Biochemist: The target is a bacterial restriction endonuclease subunit S, or possibly one domain of it.

Target sequence: MEALHGYPSYRPARVHWLGEIPDHWVEKRGKFFFREIDERSQTGEEELLSVSHTTGVTPRSQKNVTMFKAESYVGHKLARRNDIVINTMWAWMSALGVSRDVGIVSPAYGVYRPLNDTDFIPEYLDYLLRTPMLRYEYICRSTGIRSSRLRLYPDKFLDIAFPCPPREEQERMVAFLRAKDGQVRRLIRSKRRVAELASERLKLATYHAIKSPGASEFRLEVATTLVSLNRAGFAGG

Starting minibinder: MKKIPPEELLDIAEAALEELDATGDDLDAGRNRGAEVLRENNPDISEYKVMVTMVAAMLIAKEIQEAR

Structural biologist: Every structure here, and every gain, loss or tie, is computed rather than measured.

Biochemist: What does M58W do, in the binder's third helix?

Structural biologist: The predicted effect is negative, so the starting design remains the running best. Met58 nestles against the target's Trp90, Trp92 and Met93. A rigid indole may not fit where flexible methionine does, but this candidate cannot be placed reliably, so that is a guess.

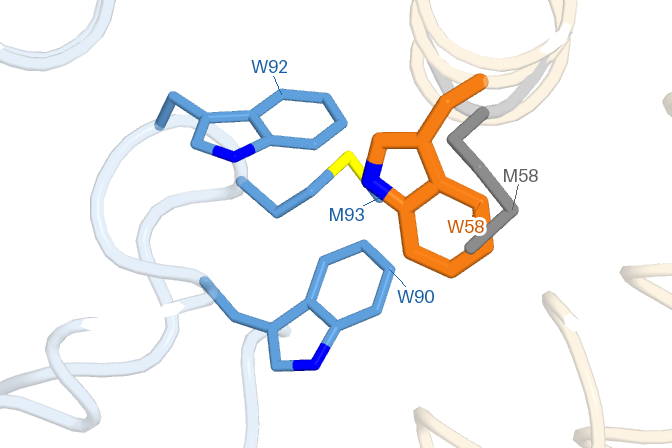
M58W laid onto the earlier design's pose near the target's Trp90, Trp92 and Met93, with the old side chain gray, the new one orange and target residues blue. In every panel, a dashed line is a polar contact in that particular model; the description keeps to bonds found in a majority of the models.

Biochemist: And R31W, in the second helix?

Structural biologist: The modelled interaction gets much stronger, and this becomes the running best. Arg31 touches the target's Trp90 but sits near its Arg149, another positive charge. Trp31 keeps the Trp90 contact and reaches Trp92 too. The gain probably combines added aromatic contact with relief from repulsion.

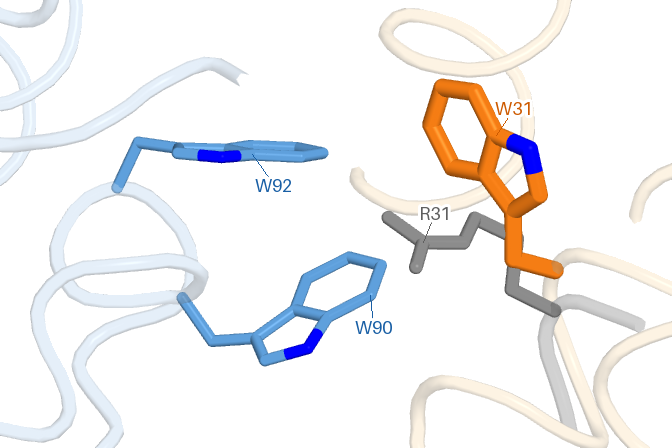
R31W with the target's Trp90 and Trp92.

Biochemist: What about L27A, in the same helix?

Structural biologist: The modelled interface deteriorates sharply, and the edit is dropped. Leu27 fills the space by the target's His53, Trp90 and Met93. Alanine presumably leaves a hydrophobic cavity, though its pose is too uncertain to show that.

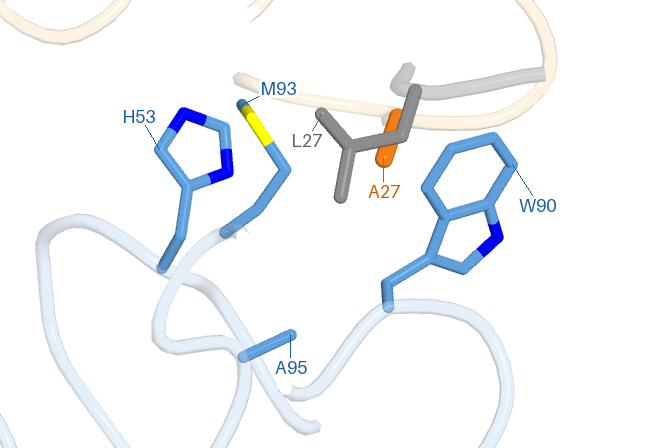
L27A with the target's His53, Trp90, Met93 and Ala95.

Biochemist: How does M51D fare, in the third helix?

Structural biologist: The prediction is essentially unchanged, so Met51 stays. Methionine touches the target's Ser148, Leu150 and Phe218, while aspartate retains only Phe218. Elsewhere, the binder's Asp28 gains a salt bridge to the target's Arg149, which may offset the loss.

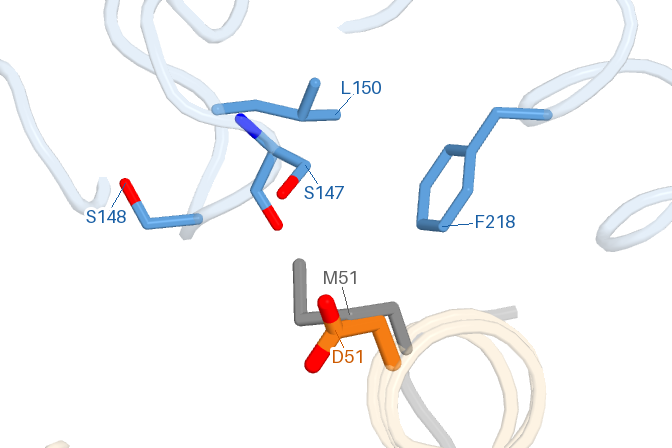
M51D with the target's Ser148, Leu150 and Phe218.

Biochemist: And D25M, in the loop before the second helix?

Structural biologist: It is predicted to diminish binding and is not kept. Both residues contact the target's His53 and Thr54, but only aspartate hydrogen-bonds to Thr54. This spot seems to need a polar partner.

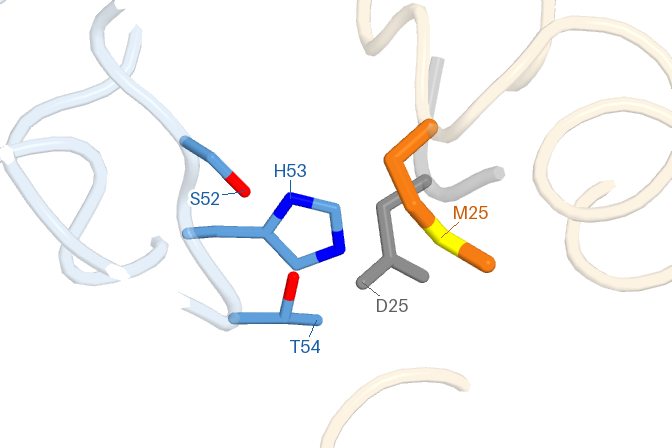
D25M with the target's Ser52, His53 and Thr54.

Biochemist: What does E63A do, in the third helix?

Structural biologist: The predicted effect is neutral, and Glu63 stays. It forms salt bridges with the target's Arg135 and Arg201, whereas alanine merely touches Val194. Salt bridges can contribute little when water competes for the charges, which may apply here.

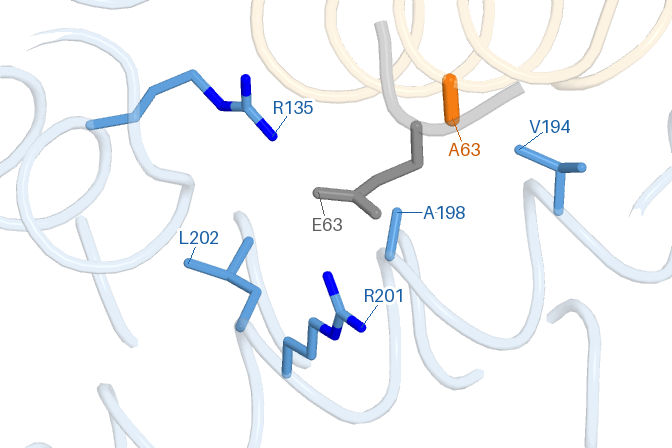
E63A with the target's Arg135, Val194 and Arg201.

Biochemist: And V55A, in the middle of that helix?

Structural biologist: The modelled interaction gets weaker, so valine stays. Val55 sits among the target's Trp92, Phe218 and Val222. Alanine no longer reaches Phe218, and the binder's Met51 loses that contact too. The smaller side chain probably underfills this hydrophobic patch.

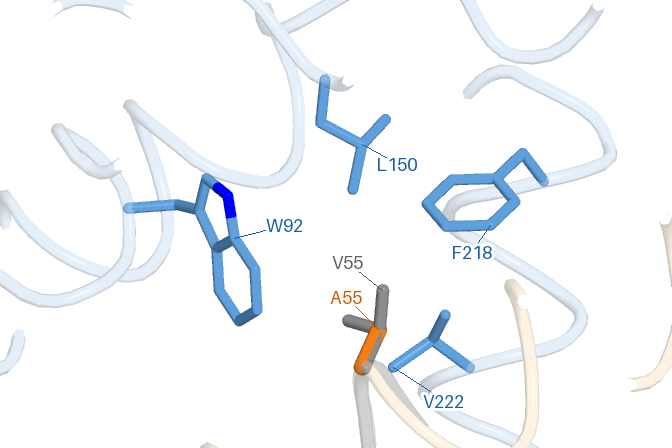
V55A with the target's Trp92, Phe218 and Val222.

Biochemist: What happens with D25S, L27Y, K62R and Q65L together?

Structural biologist: The predicted effect is strongly negative, and all are discarded. Ser25 loses the hydrogen bond to the target's Thr54, while Arg62 and Leu65 give up bonds to its His53. Tyr27 adds contacts, including its own hydrogen bonds to His53, but these apparently fail to compensate. No single edit can be blamed.

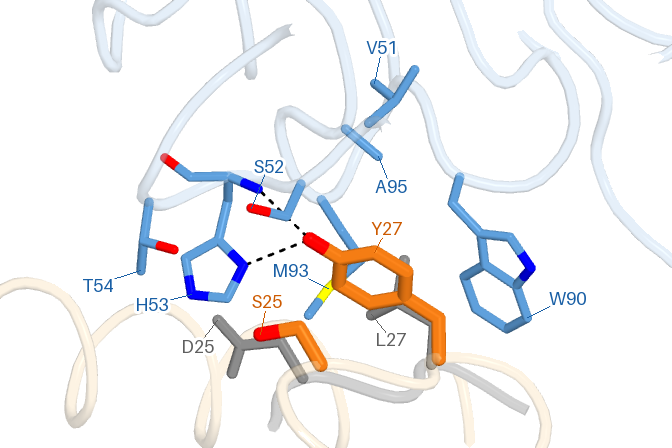
L27Y and D25S with the target's Ser52, His53, Thr54, Trp90 and Met93.

Biochemist: And W31R, N41Q, Y48R and M51D?

Structural biologist: The modelled interface deteriorates, leaving the running best unchanged. Arg31 loses the target's Trp92 and again lies near its Arg149. In the third helix, Arg48 trades tyrosine's contacts with the target's Ile145 and Phe218 for a salt bridge to Glu221, and Asp51 hydrogen-bonds to Ser148. Position 41 makes no lasting contact either way. Undoing R31W is a likely contributor, given its earlier effect alone.

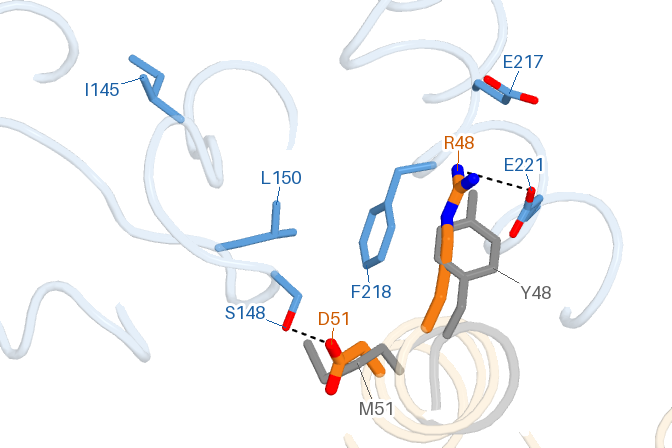
Y48R and M51D with the target's Ile145, Ser148, Phe218 and Glu221.

Biochemist: What about Y48H alone?

Structural biologist: The modelled interaction holds about steady, and Tyr48 stays. Histidine loses the target's Ile145 and Phe218 but preserves the hydrogen bond to Glu221, suggesting that tyrosine's extra reach matters little.

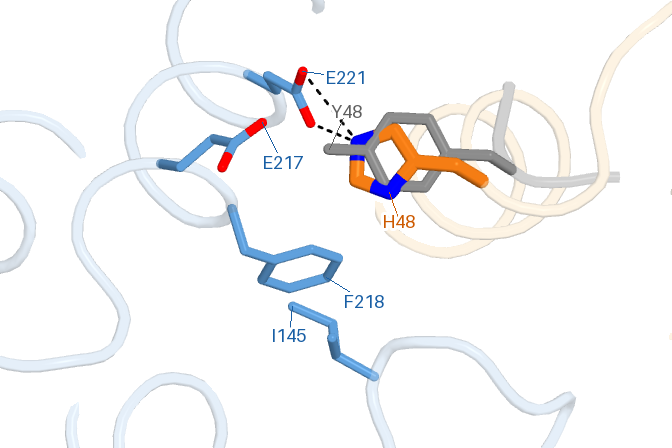
Y48H with the target's Ile145, Phe218 and Glu221.

Biochemist: How does L20W fare, in the first helix?

Structural biologist: It is predicted to boost binding, giving a new running best. Leu20 only grazes the target's His53, whereas tryptophan rests against both His53 and Met93. The larger ring probably covers surface that leucine cannot reach.

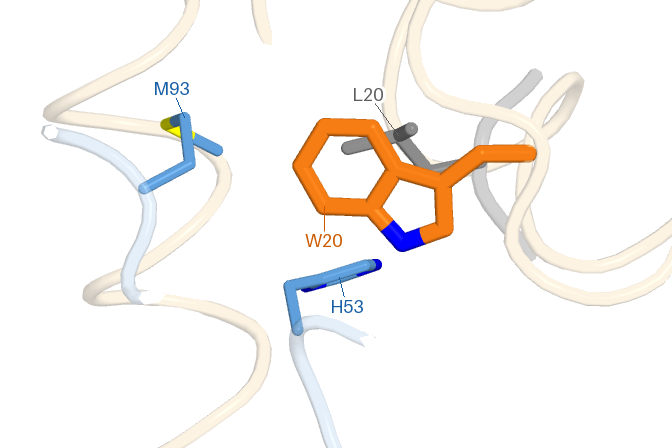
L20W with the target's His53 and Met93.

Biochemist: And M51D on this background?

Structural biologist: Here the predicted effect is negative, so it is not adopted. Aspartate keeps the target's Phe218 but loses Ser148, and the binder's Val55 loses touch with the target's Ile139. No new salt bridge appears this time, which might explain the difference from the earlier tie.

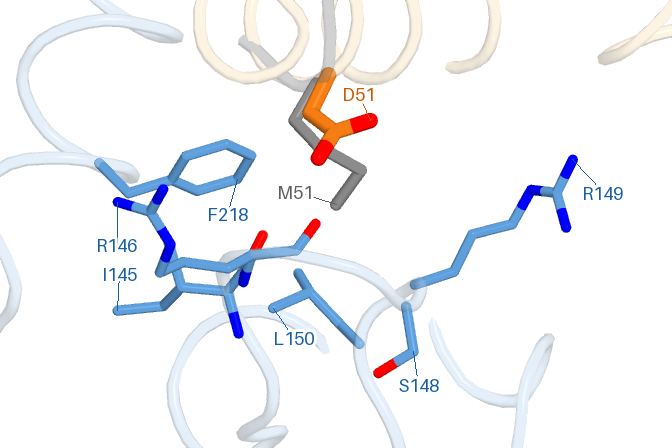
M51D with the target's Ser148, Arg149 and Phe218.

Biochemist: What does I64V do, late in the third helix?

Structural biologist: The modelled interaction weakens, and isoleucine stays. Ile64 leans on the target's Val194, which valine scarcely reaches. One carbon less seems enough to loosen this hydrophobic contact.

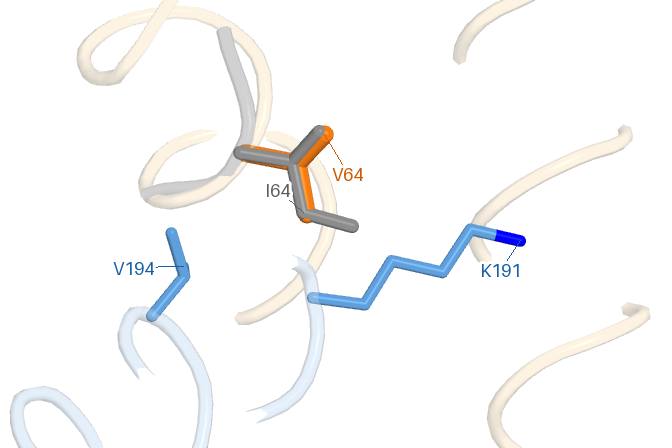
I64V with the target's Lys191 and Val194.

Biochemist: And M51Q?

Structural biologist: That is predicted to diminish binding, so Met51 remains. Glutamine keeps the target's Phe218 and hydrogen-bonds to its Ser148 backbone. The binder's Asp28 also gains the salt bridge to Arg149, so that bridge is no guarantee of compensation. The binder's Lys62 loses a bond to the target's His53, but its Gln65 gains one. The contacts don't clearly explain this result.

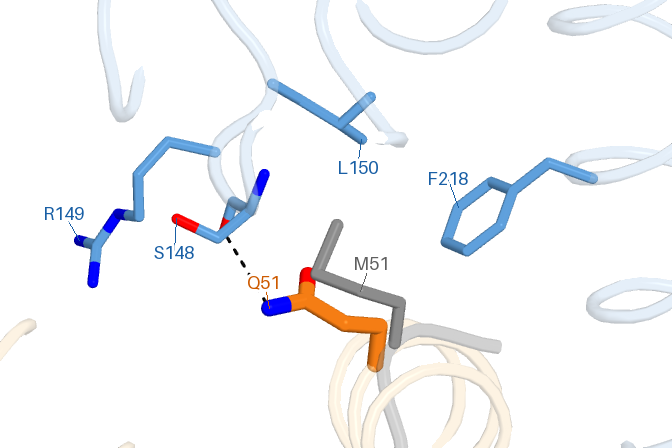
M51Q with the target's Ser148 and Phe218.

Biochemist: What about E14D, Y48R, M51D and V55T together?

Structural biologist: The modelled interface deteriorates, and none is carried forward. Asp14, in the first helix, preserves the salt bridge to the target's Lys191, and Arg48 forms one with its Glu221. However, Arg48, Asp51 and Thr55 lose the target's Ile145, Ser148 and Ile139, respectively. The combined loss of packing may be responsible.

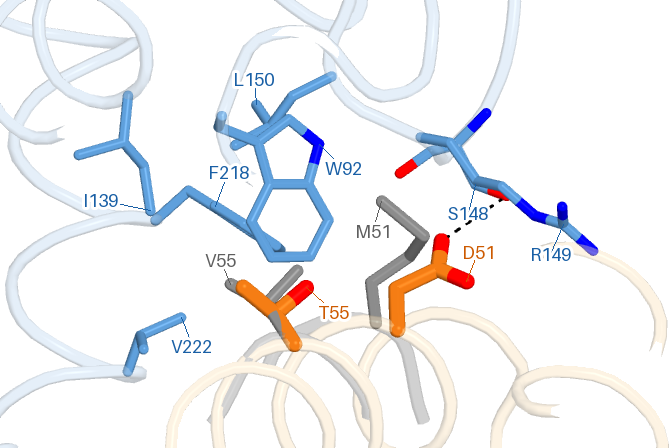
V55T and M51D with the target's Trp92, Ile139, Ser148 and Phe218.

Biochemist: And P6D, D21E, M51D and L59W?

Structural biologist: The modelled interface improves, and all four enter the running best. In the third helix, Leu59 touches the target's Trp92 and Tyr136, while Trp59 also reaches Arg135, Ile139 and Leu202. Near the binder's N-terminus, Asp6 exchanges proline's contacts with the target's Ala232 and Phe234 for a hydrogen bond to Ser228. Position 21 has no persistent contact, and Asp51 keeps only the target's Phe218. The binder's Asp25 and Asp28 gain bonds to the target's Ser52 and Arg149, respectively. Trp59 is a plausible driver, but no candidate isolates it.

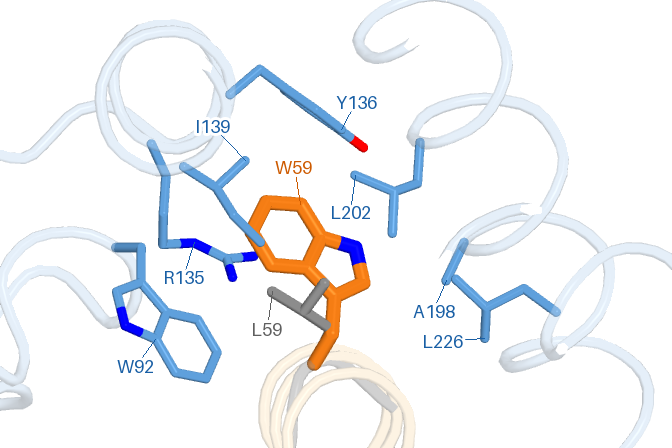
L59W with the target's Trp92, Arg135, Tyr136, Ile139 and Leu202.

Biochemist: What does V55T do alone?

Structural biologist: The predicted effect is negligible, and Val55 stays. Threonine loses the target's Leu150 but keeps Trp92, Phe218 and Val222. Its valine-like branched shape probably fills the space that alanine cannot.

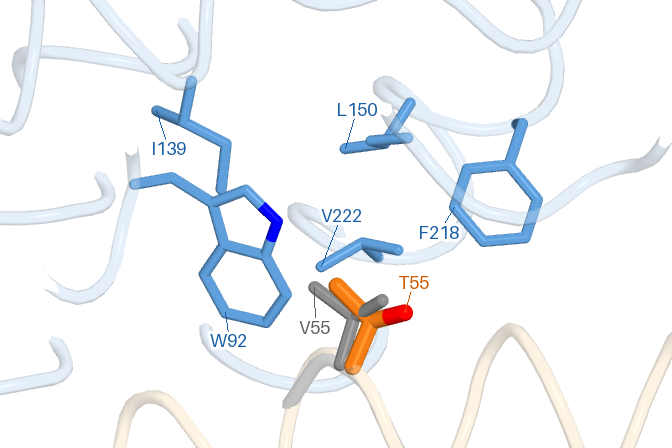
V55T with the target's Trp92, Leu150, Phe218 and Val222.

Biochemist: Which design comes out best overall?

Structural biologist: The one carrying P6D, L20W, D21E, R31W, M51D and L59W. Its modelled interaction is much stronger than the starting design's, and its interface is predicted with confidence.

Final sequence: MKKIPDEELLDIAEAALEEWEATGDDLDAGWNRGAEVLRENNPDISEYKVDVTMVAAMWIAKEIQEAR

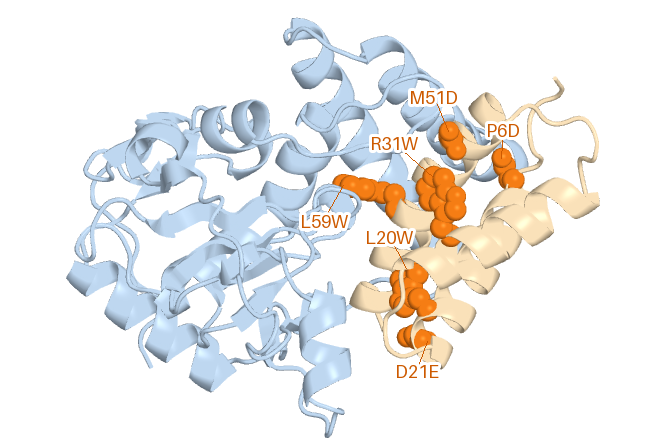
The whole final complex, with the target pale blue, the binder pale orange and side chains that differ from the start as orange spheres.

Biochemist: So what does this target want from a binder?

Structural biologist: The predictions favor well-fitted hydrophobic cover over the target's His53, Trp90, Trp92 and Met93, supplied by the binder's Trp20, Leu27, Trp31 and Met58. They also favor a branched side chain at binder position 55, isoleucine at 64 and, less certainly, tryptophan at 59. Polar anchors appear useful too, especially the binder's Asp25 against the target's Thr54, and possibly its Lys62 against His53.

Binder positions 48 and 63 tolerate histidine and alanine, respectively. Aspartate at 51 survives in the best design but never helps alone. The predictions argue against arginine at 31 near the target's Arg149, methionine at 25, glutamine at 51, tryptophan at 58, and trimming the hydrophobic side chains at 27, 55 or 64.